The target was a bacterial blue (type 1) copper domain-containing protein.

Target sequence: MTVRAGTTVTWTNHDEEPHTVAASDGSFHSPGMGTGATFSHLFPATGTFDYVCSIHPMMHGTVVVTS

Starting antibody Fv, with heavy (H:) and light (L:) residues numbered sequentially along each chain and target residues left unprefixed: VH: QVQLVQSGAEVKKPGSSVKVSCKASGGTFRINYFSWVRQAPGQGLEWMGWILPGFGITNYAQKFQGRVIITADESSNTAYMELNSLKSEDTAVYYCAKSGTEETMSLGFRAATGLDIWGQGTMVTVSS VL: DIVLTQTPLSLPVSLGDQASISCRSSQSLKKYGGYTYFHWYLQKPGQSPKLLIYKVSNRASGVPDRFSGSGSGTDFTLKISRVEAEDLGVYFCSQLGYTPPLTFGAGTKLELK

The predicted pose of the binder on its target:
């Protein structure tokens, strides 16, 4: 997904299984997220922020932050 | 479409090491999982481990933990598998294979699916 | 690790037969991302394995509709409605359950009588 710098991104788990959202660089890590749980992170600086589910290492995502 | 081209066959002595390369062409290298799977003569398939190059994530099968090193070089779009302390039972064809990915239902994830593209295989023979 | 048990290990057929291959997992396969990550591969003689069916029932690109997959939990089945000569080879089931490792069944050799 792509957002502008200064955006707060909110993730919502719509799945039956639990997940986490964990940055590969360690800059954010959600708690365990059951169905309907949310986690938010402010992205103040530009860059590419890769994240994984720490429970399911076969699942990954990316936030691209632009100016 | 992605193609995977592996390095050539190798003959090794027990106790030595082998490093097999797998060059990917086409597609996006950094965000795909690259597995190494071996097949001893007349035997089935055995997953050794994988790498997600852009994320620096590796996972190894317990059987190979401590003997296998899987790495990737994004500048050359090449994955590597190094197997140390070779034994005769390590004689096999070694495949690299790429997982497909698909968007999941939530959280902006893409998930690894089945191994949709395979290299041609590299025969490694370990003999005294 | 999740153990996958294929039956039969050898399946002799005549061309035009219906064929059915079973794969049973040692534990129920958990979904992640809303899907069950269970797959089938075909390895023809002298070739690399090729993805045949992914996520239980989805045919990979170029796979004829005579191939179908089904199942849930611990029990999965691959069916071939009319076997053709190009279908001969070794079929492997595979899973990526809750976490690595990926595991494979021992294989089913589809061969002529």
């Amino acid at each position: 997904m792509t957002v502008r710098a200064g955006t707060t991104v909110t993730w919502t788990n719509h799945d039956e299984e639990p997940h986490t959202v964990a940055a590969s660089d360690g800059s954010f890590h959600s708690p365990g997220m059951g169905t309907g749980a949310t986690f938010s992170h402010l992205f103040p600086a530009t860059g590419t922020f890769d994240y994984v589910c720490s429970i399911h290492p076969m699942m990954h995502g990316t936030v691209v932050v632009t100016s | 479409q992605v193609q995977l081209v592996q390095s050539g066959a190798e003959v090794k002595k027990p106790g030595s090491s082998v490093k097999v390369s797998c060059k990917a062409s086409g597609g996006t290298f950094r965000i795909n999982y690259f597995s190494w799977v071996r097949q001893a003569p007349g035997q089935g398939l055995e997953w050794m481990g994988w790498i997600l190059p852009g994320f620096g994530i590796t996972n190894y099968a317990q059987k190979f933990q401590g003997r296998v090193i899987i790495t990737a070089d994004e500048s050359s779009n090449t994955a590597y598998m190094e197997l140390n302390s070779l034994k005769s039972e390590d004689t096999a064809v070694y495949y690299c294979a790429k997982s497909g990915t698909e968007e999941t239902m939530s959280l902006g994830f893409r998930a690894a699916t089945g191994l949709d593209i395979w290299g041609q295989g590299t025969m490694v023979t370990v003999s005294s | 690790d999740i153990v996958l048990t294929q039956t039969p290990l050898s399946l002799p057929v005549s061309l035009g037969d219906q064929a059915s291959i079973s794969c049973r997992s040692s534990q129920s396969l958990k979904k992640y991302g809303g899907y069950t990550y269970f797959h089938w591969y075909l390895q023809k003689p002298g070739q690399s394995p090729k993805l045949l069916i992914y996520k239980v029932s989805n045919r990979a690109s170029g796979v004829p509709d005579r191939f179908s997959g089904s199942g849930s939990g611990t029990d999965f089945t691959l069916k071939i409605s009319r076997v053709e000569a190009e279908d001969l080879g070794v079929y492997f089931c595979s899973q990526l359950g809750y976490t690595p490792p990926l595991t494979f069944g021992a294989g089913t050799k589809l061969e002529l009588k």

Nothing was measured in the lab, so every structure and outcome here is a computed prediction.

The first design, H:A112M in CDR-H3, was predicted to bind better than the starting antibody. The alanine had made a backbone-to-backbone hydrogen bond with M58, in a target loop. Methionine kept that bond and added side-chain contact with the same residue, while H:W50 gained contact with P57 and L:Y98 with E17. A longer, flexible nonpolar side chain probably helped by covering more of M58. This became the working design.

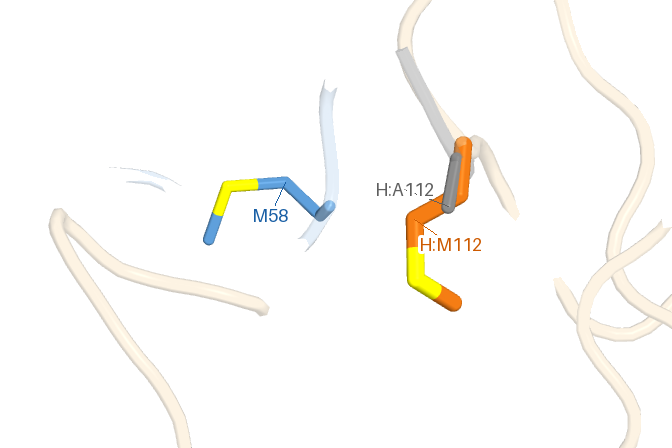
H:A112M beside target M58, with the old side chain in gray, the new one in orange and the target in blue. Each close-up shows one of several predicted models, with close polar atoms joined by dashes; the discussion ignores those that don't recur across predictions.

With H:I57N+H:E102D, the modelled interaction got stronger again. In CDR-H2, isoleucine had rested against V52, whereas asparagine only grazed V52 and S24. Later models of this design showed a hydrogen bond to S24, so a polar side chain may suit this spot. Position H:102, in CDR-H3, had no consistent target contact with either acid. The share of each substitution was unknown, and both entered the working design.

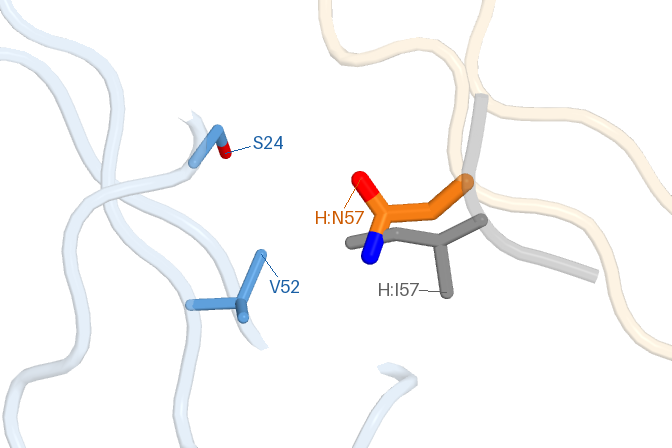
H:I57N with target S24 and V52.

H:S106G was predicted to impair binding. This CDR-H3 serine had hydrogen-bonded to the backbone of T12 and H14, which glycine merely brushed. Its neighbor H:L107 lost contact with W11 and T12, along with a backbone hydrogen bond to Y51, and met H14 and D15 instead. Removing the hydroxyl and freeing the backbone probably let this stretch of the loop slip. The serine was kept.

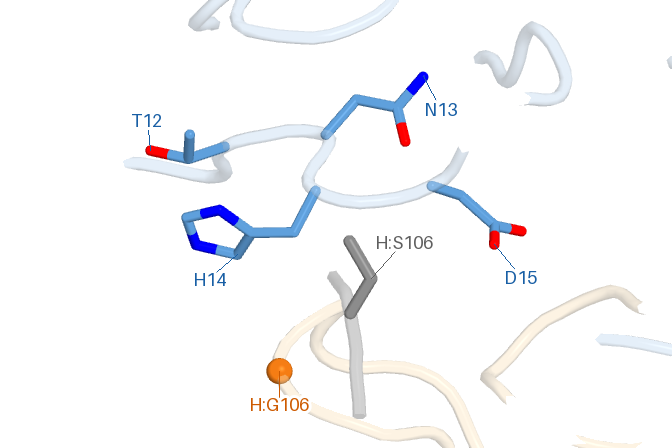
H:S106G with target T12, N13, H14 and D15.

H:N59V left predicted binding about the same. Asparagine and valine both made only glancing contact with P57, so this CDR-H2 position seemed too peripheral for a small nonpolar side chain to add much. The working design was unchanged.

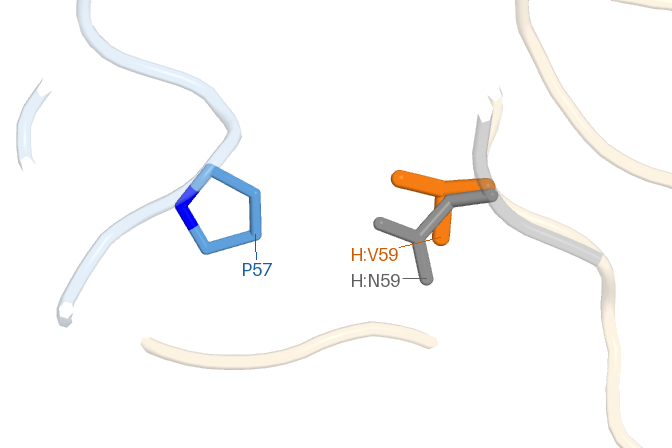
H:N59V near target P57.

The design with H:Y33P+H:A111L was a poorer predicted binder. The CDR-H1 tyrosine had hydrogen-bonded to H60 and to the backbone of P57, M58 and M59, while lying against M58 and H60. Proline retained only contact with H60. In CDR-H3, leucine made fuller contact with M59 than alanine had, but H:M112 lost its backbone bond to M58, and L:Y32 left E17 and M59. A new salt bridge from L:K30 to E17 did not make up the difference. Loss of the tyrosine's bonds was a plausible cause, although crowding by leucine could also have contributed. Neither substitution was kept.

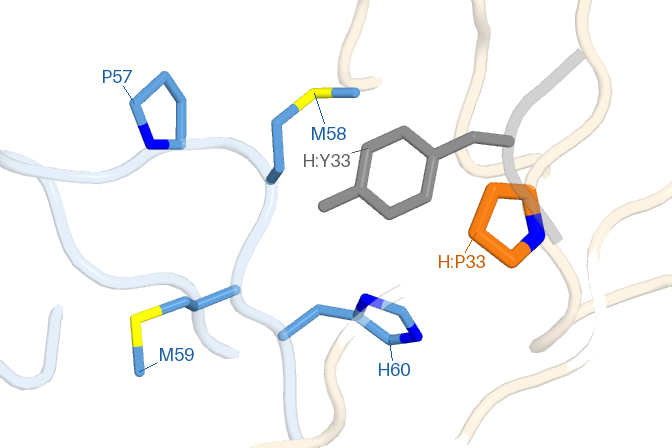
H:Y33P with target P57, M58, M59 and H60.

L:G97D, in CDR-L3, made no clear difference to the modelled interaction. Glycine had been at the fringe of M58, and aspartate made no lasting target contact. The added charge apparently had nothing on the target to pair or clash with, and it was not carried forward.

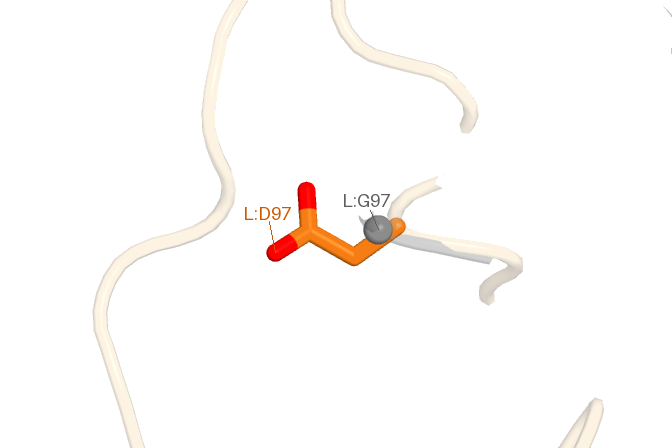
L:G97D, with no target residue close enough to be drawn.

Predicted binding also held level with L:G33H. In the working design this CDR-L1 glycine had no regular contact with the target, while histidine reached D15 and hydrogen-bonded to it. An exposed polar contact may gain little over the bonds both partners already make with water. Glycine stayed.

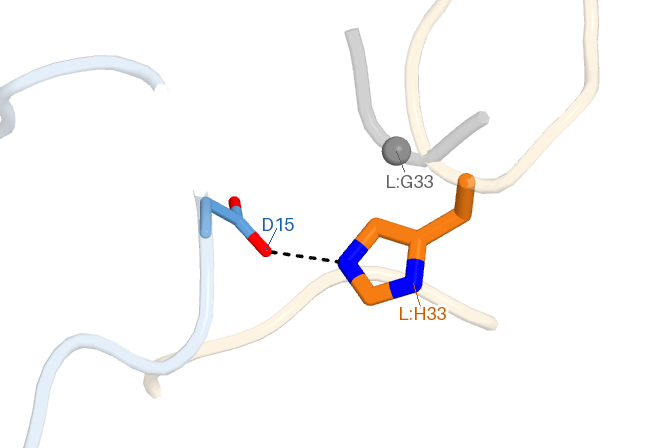
L:G33H with target D15.

L:P100T was predicted to bind about as well as the working design. The CDR-L3 proline had sat against P57, and threonine gave up that contact. Elsewhere, H:M105 gained contact with D15 and H:S106 formed a backbone hydrogen bond to it. The proline contact was therefore either minor or offset by these gains. The substitution was not adopted.

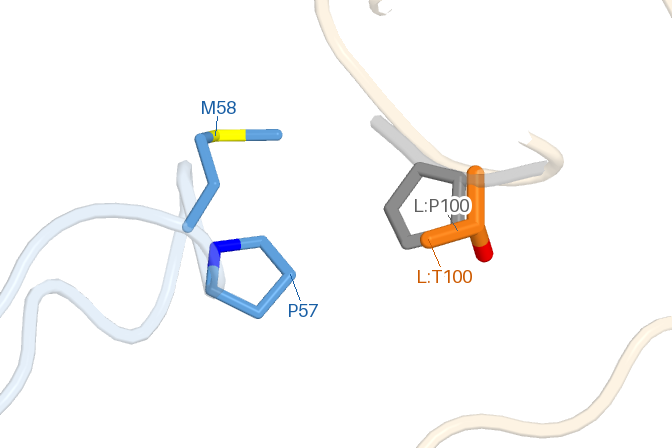
L:P100T with target P57 and M58.

H:E103D+L:G97V was predicted to improve binding. Neither acid at H:103, in CDR-H3, contacted the target consistently, and valine at L:97 lacked even glycine's slight contact with M58. H:F55 gained contact with S24, while L:Y98 lost contact with E17. These contacts did not explain the gain, which may have come indirectly from loop shape and could not be assigned to either substitution. The pair joined the working design.

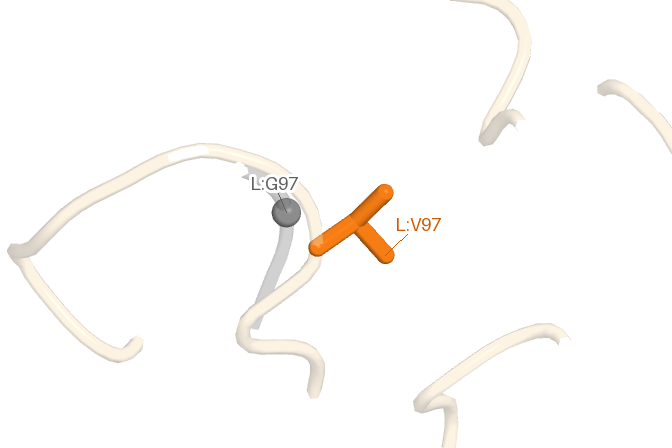
L:G97V, with no target residue near enough to show.

With H:G54R+H:R110T, the modelled interaction got much weaker. Glycine at H:54, in CDR-H2, had only skirted D50. Arginine formed a salt bridge with it, but the existing bridge from H:R30 disappeared, as did the contacts of H:F55 and H:N57 with S24. In CDR-H3, threonine preserved the backbone-to-backbone bond from H:110 to H60 and added contact with that residue. The new arginine may have displaced H:R30 and disturbed CDR-H2, though removing H:R110 could also have been costly. Both were dropped.

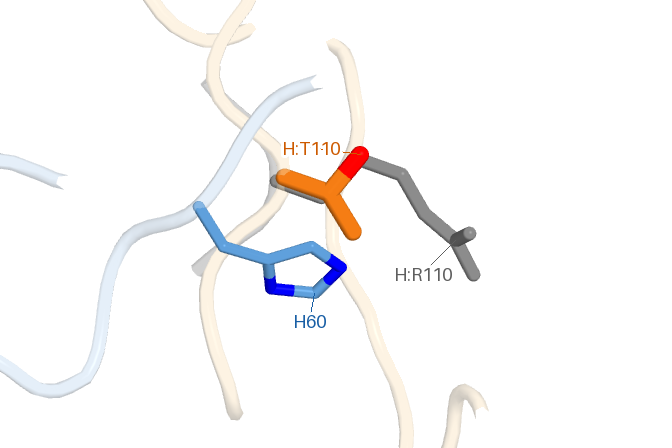
H:R110T with target H60.

H:Y33F+H:S106D was predicted to bind worse. Phenylalanine still lay against M58 and H60 but, having no hydroxyl, lost the hydrogen bonds to the backbone of P57, M58 and M59. Serine at H:106 had bonded to H14 and D15, and aspartate still bonded to both, though it placed a negative charge near the acidic D15. H:F55 also lost contact with S24. The missing hydroxyl fitted the earlier result with proline, but neither design changed H:33 alone. The working design stayed as it was.

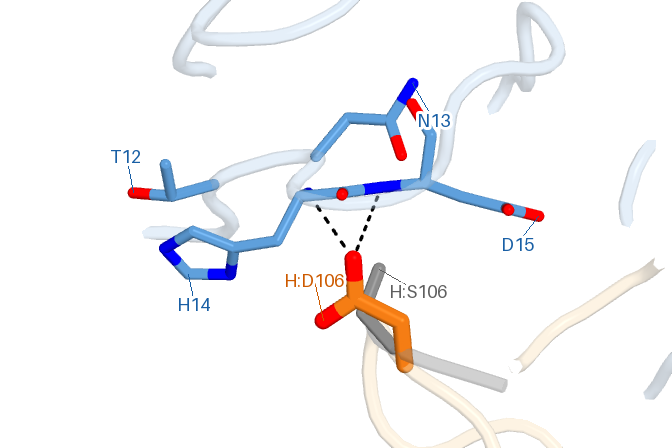
H:S106D with target T12, N13, H14 and D15.

H:G108Y was predicted to bind far more weakly, and the model could not place the antibody on the target with confidence. This CDR-H3 glycine had lain close to Y51, H60 and G61, touching them only lightly. No new contacts could be trusted, but a likely explanation was that the loop passed too near the target to fit an aromatic ring, or needed a backbone shape that favors glycine. Glycine was retained.

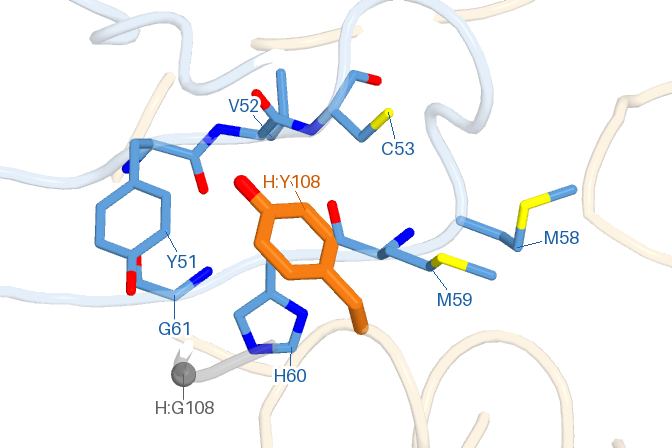
H:G108Y laid onto the earlier design's pose, with target Y51, V52, C53, M58, M59, H60 and G61.

The design carrying H:G54K+H:F109Y was a much poorer predicted binder. Like arginine before it, lysine at H:54 paired with D50, while H:R30 lost its salt bridge and H:N57 its bond to S24. In CDR-H3, phenylalanine had nestled among H19, Y51, V52, C53, M59 and H60. Tyrosine kept these contacts except H19 and hydrogen-bonded to the backbone of T20, V52 and C53. The repeated losses cast suspicion on a long basic residue at H:54, but fitting a hydroxyl into the phenylalanine's site may have carried its own cost. Neither was kept.

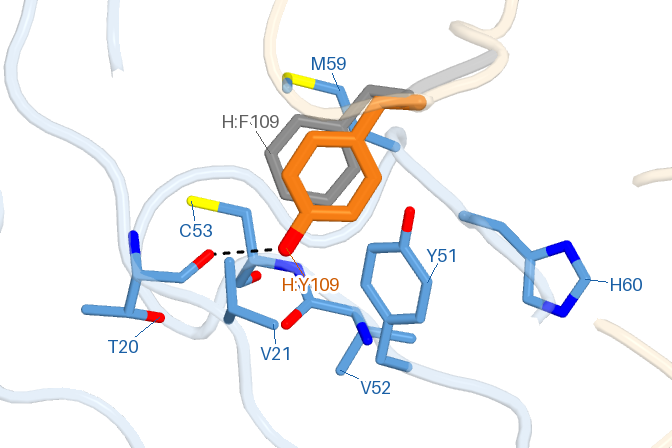
H:F109Y with target T20, V21, Y51, V52, C53, M59 and H60.

H:N59M+L:Y32K was predicted to impair binding. Methionine reached P57 more fully than asparagine had, but nearby H:N57 lost its hydrogen bond to S24. In CDR-L1, tyrosine had covered E17 and M59, whereas lysine contacted E16 without a salt bridge, and L:K31 took up contact with E17. Losing the ring against M59 may have mattered, although the two substitutions were not separated. The pair was set aside.

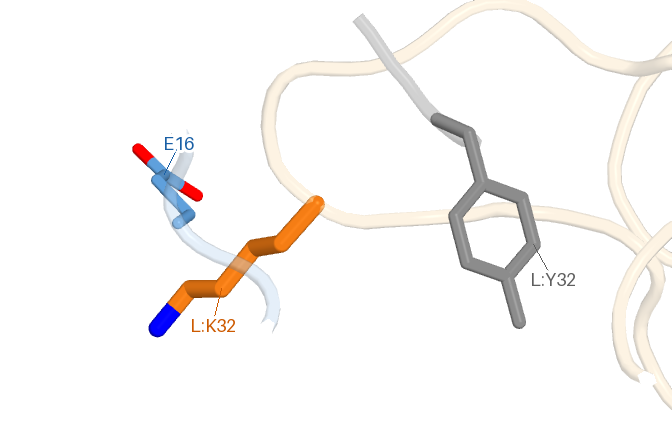
L:Y32K with target E16, the old binder laid onto the new pose.

H:S106T+H:L107F was predicted to bind much worse. Threonine lost serine's hydrogen bonds to H14 and D15 and only skimmed H14. Phenylalanine touched W11, T12, N13 and H19 as leucine had, but without the backbone bonds to W11 and Y51. H:G108 bonded to Y51 instead, and H:F109 exchanged contact with H19 for V21. Two bulkier neighbors probably pushed the loop out of its close fit, and both were discarded.

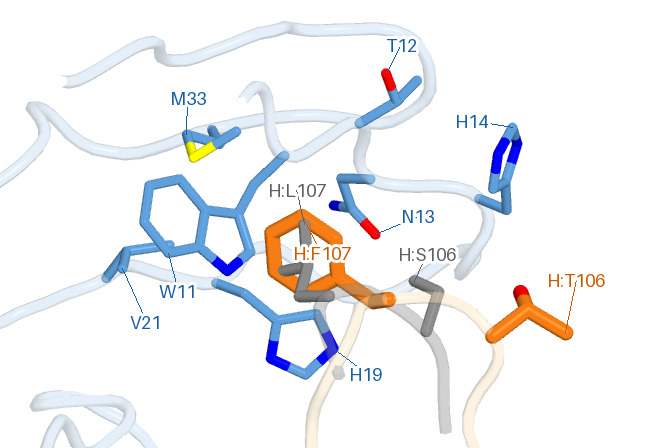
H:L107F and H:S106T with target W11, T12, N13, H14, H19, V21 and M33.

The modelled interaction also got far weaker with H:L107R+L:Y98K. Arginine gave up leucine's backbone bonds and nearly all its contacts, keeping only a slight touch on W11. H:S106 lost its bond to the H14 backbone, and H:F109 lost contact with H19. In CDR-L3, tyrosine and lysine both made only marginal contacts around H56 and M58. The larger disruption was thus around H:107, suggesting that a long charged side chain fitted poorly there, though the lysine's effect was not isolated. Neither was carried forward.

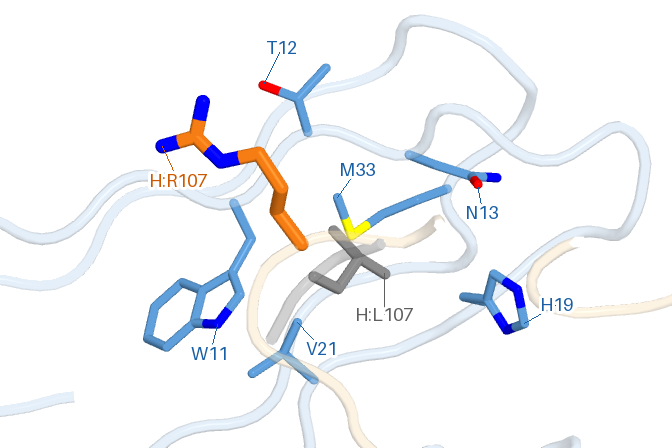
H:L107R with target W11, T12, N13, H19, V21 and M33.

The best design overall carried H:I57N+H:E102D+H:E103D+H:A112M+L:G97V. It was predicted to bind far more tightly than the starting antibody, with a confidently modelled interface.

Final sequence: VH: QVQLVQSGAEVKKPGSSVKVSCKASGGTFRINYFSWVRQAPGQGLEWMGWILPGFGNTNYAQKFQGRVIITADESSNTAYMELNSLKSEDTAVYYCAKSGTDDTMSLGFRAMTGLDIWGQGTMVTVSS VL: DIVLTQTPLSLPVSLGDQASISCRSSQSLKKYGGYTYFHWYLQKPGQSPKLLIYKVSNRASGVPDRFSGSGSGTDFTLKISRVEAEDLGVYFCSQLVYTPPLTFGAGTKLELK

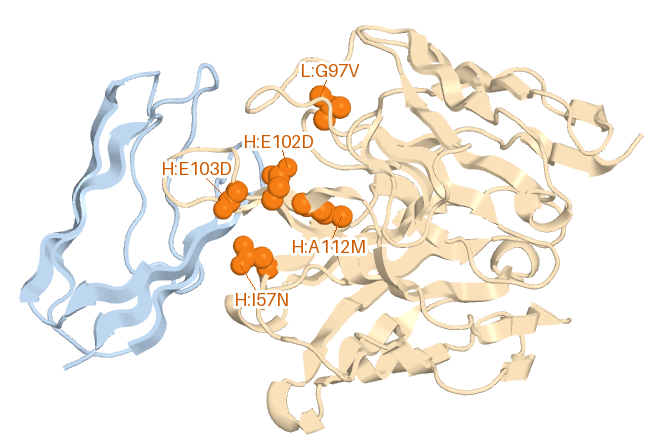
The final complex, with the target in pale blue, the binder in pale orange and the side chains that differ from the start as orange spheres.

For this target, the predictions favor a closely fitted CDR-H3: a small hydrogen-bonding serine at H:106 beside H14 and D15, leucine at H:107 against W11 through N13 and H19, glycine at H:108, and phenylalanine at H:109 between H19 and the Y51 and H60 segments. They also favor backbone bonds from H:110 to H60 and from H:112 to M58, with methionine at H:112 adding nonpolar contact. Around this core, the best models have the H:Y33 hydroxyl bonded to the backbone of P57 through M59, H:R30 paired with D50, H:F55 against D50 through V52, a polar H:N57 at S24, and the L:Y32 ring against M59.

The predictions disfavor bulk at H:108 and glycine at H:106. With less certainty, since these came in pairs, they disfavor larger or charged residues at H:106 and H:107, basic residues at H:54, and loss of the H:Y33 hydroxyl. Single substitutions at H:59, L:33, L:97 and L:100 changed little. An added hydrogen bond or salt bridge was no guarantee of better predicted binding, especially when existing contacts were lost along the way.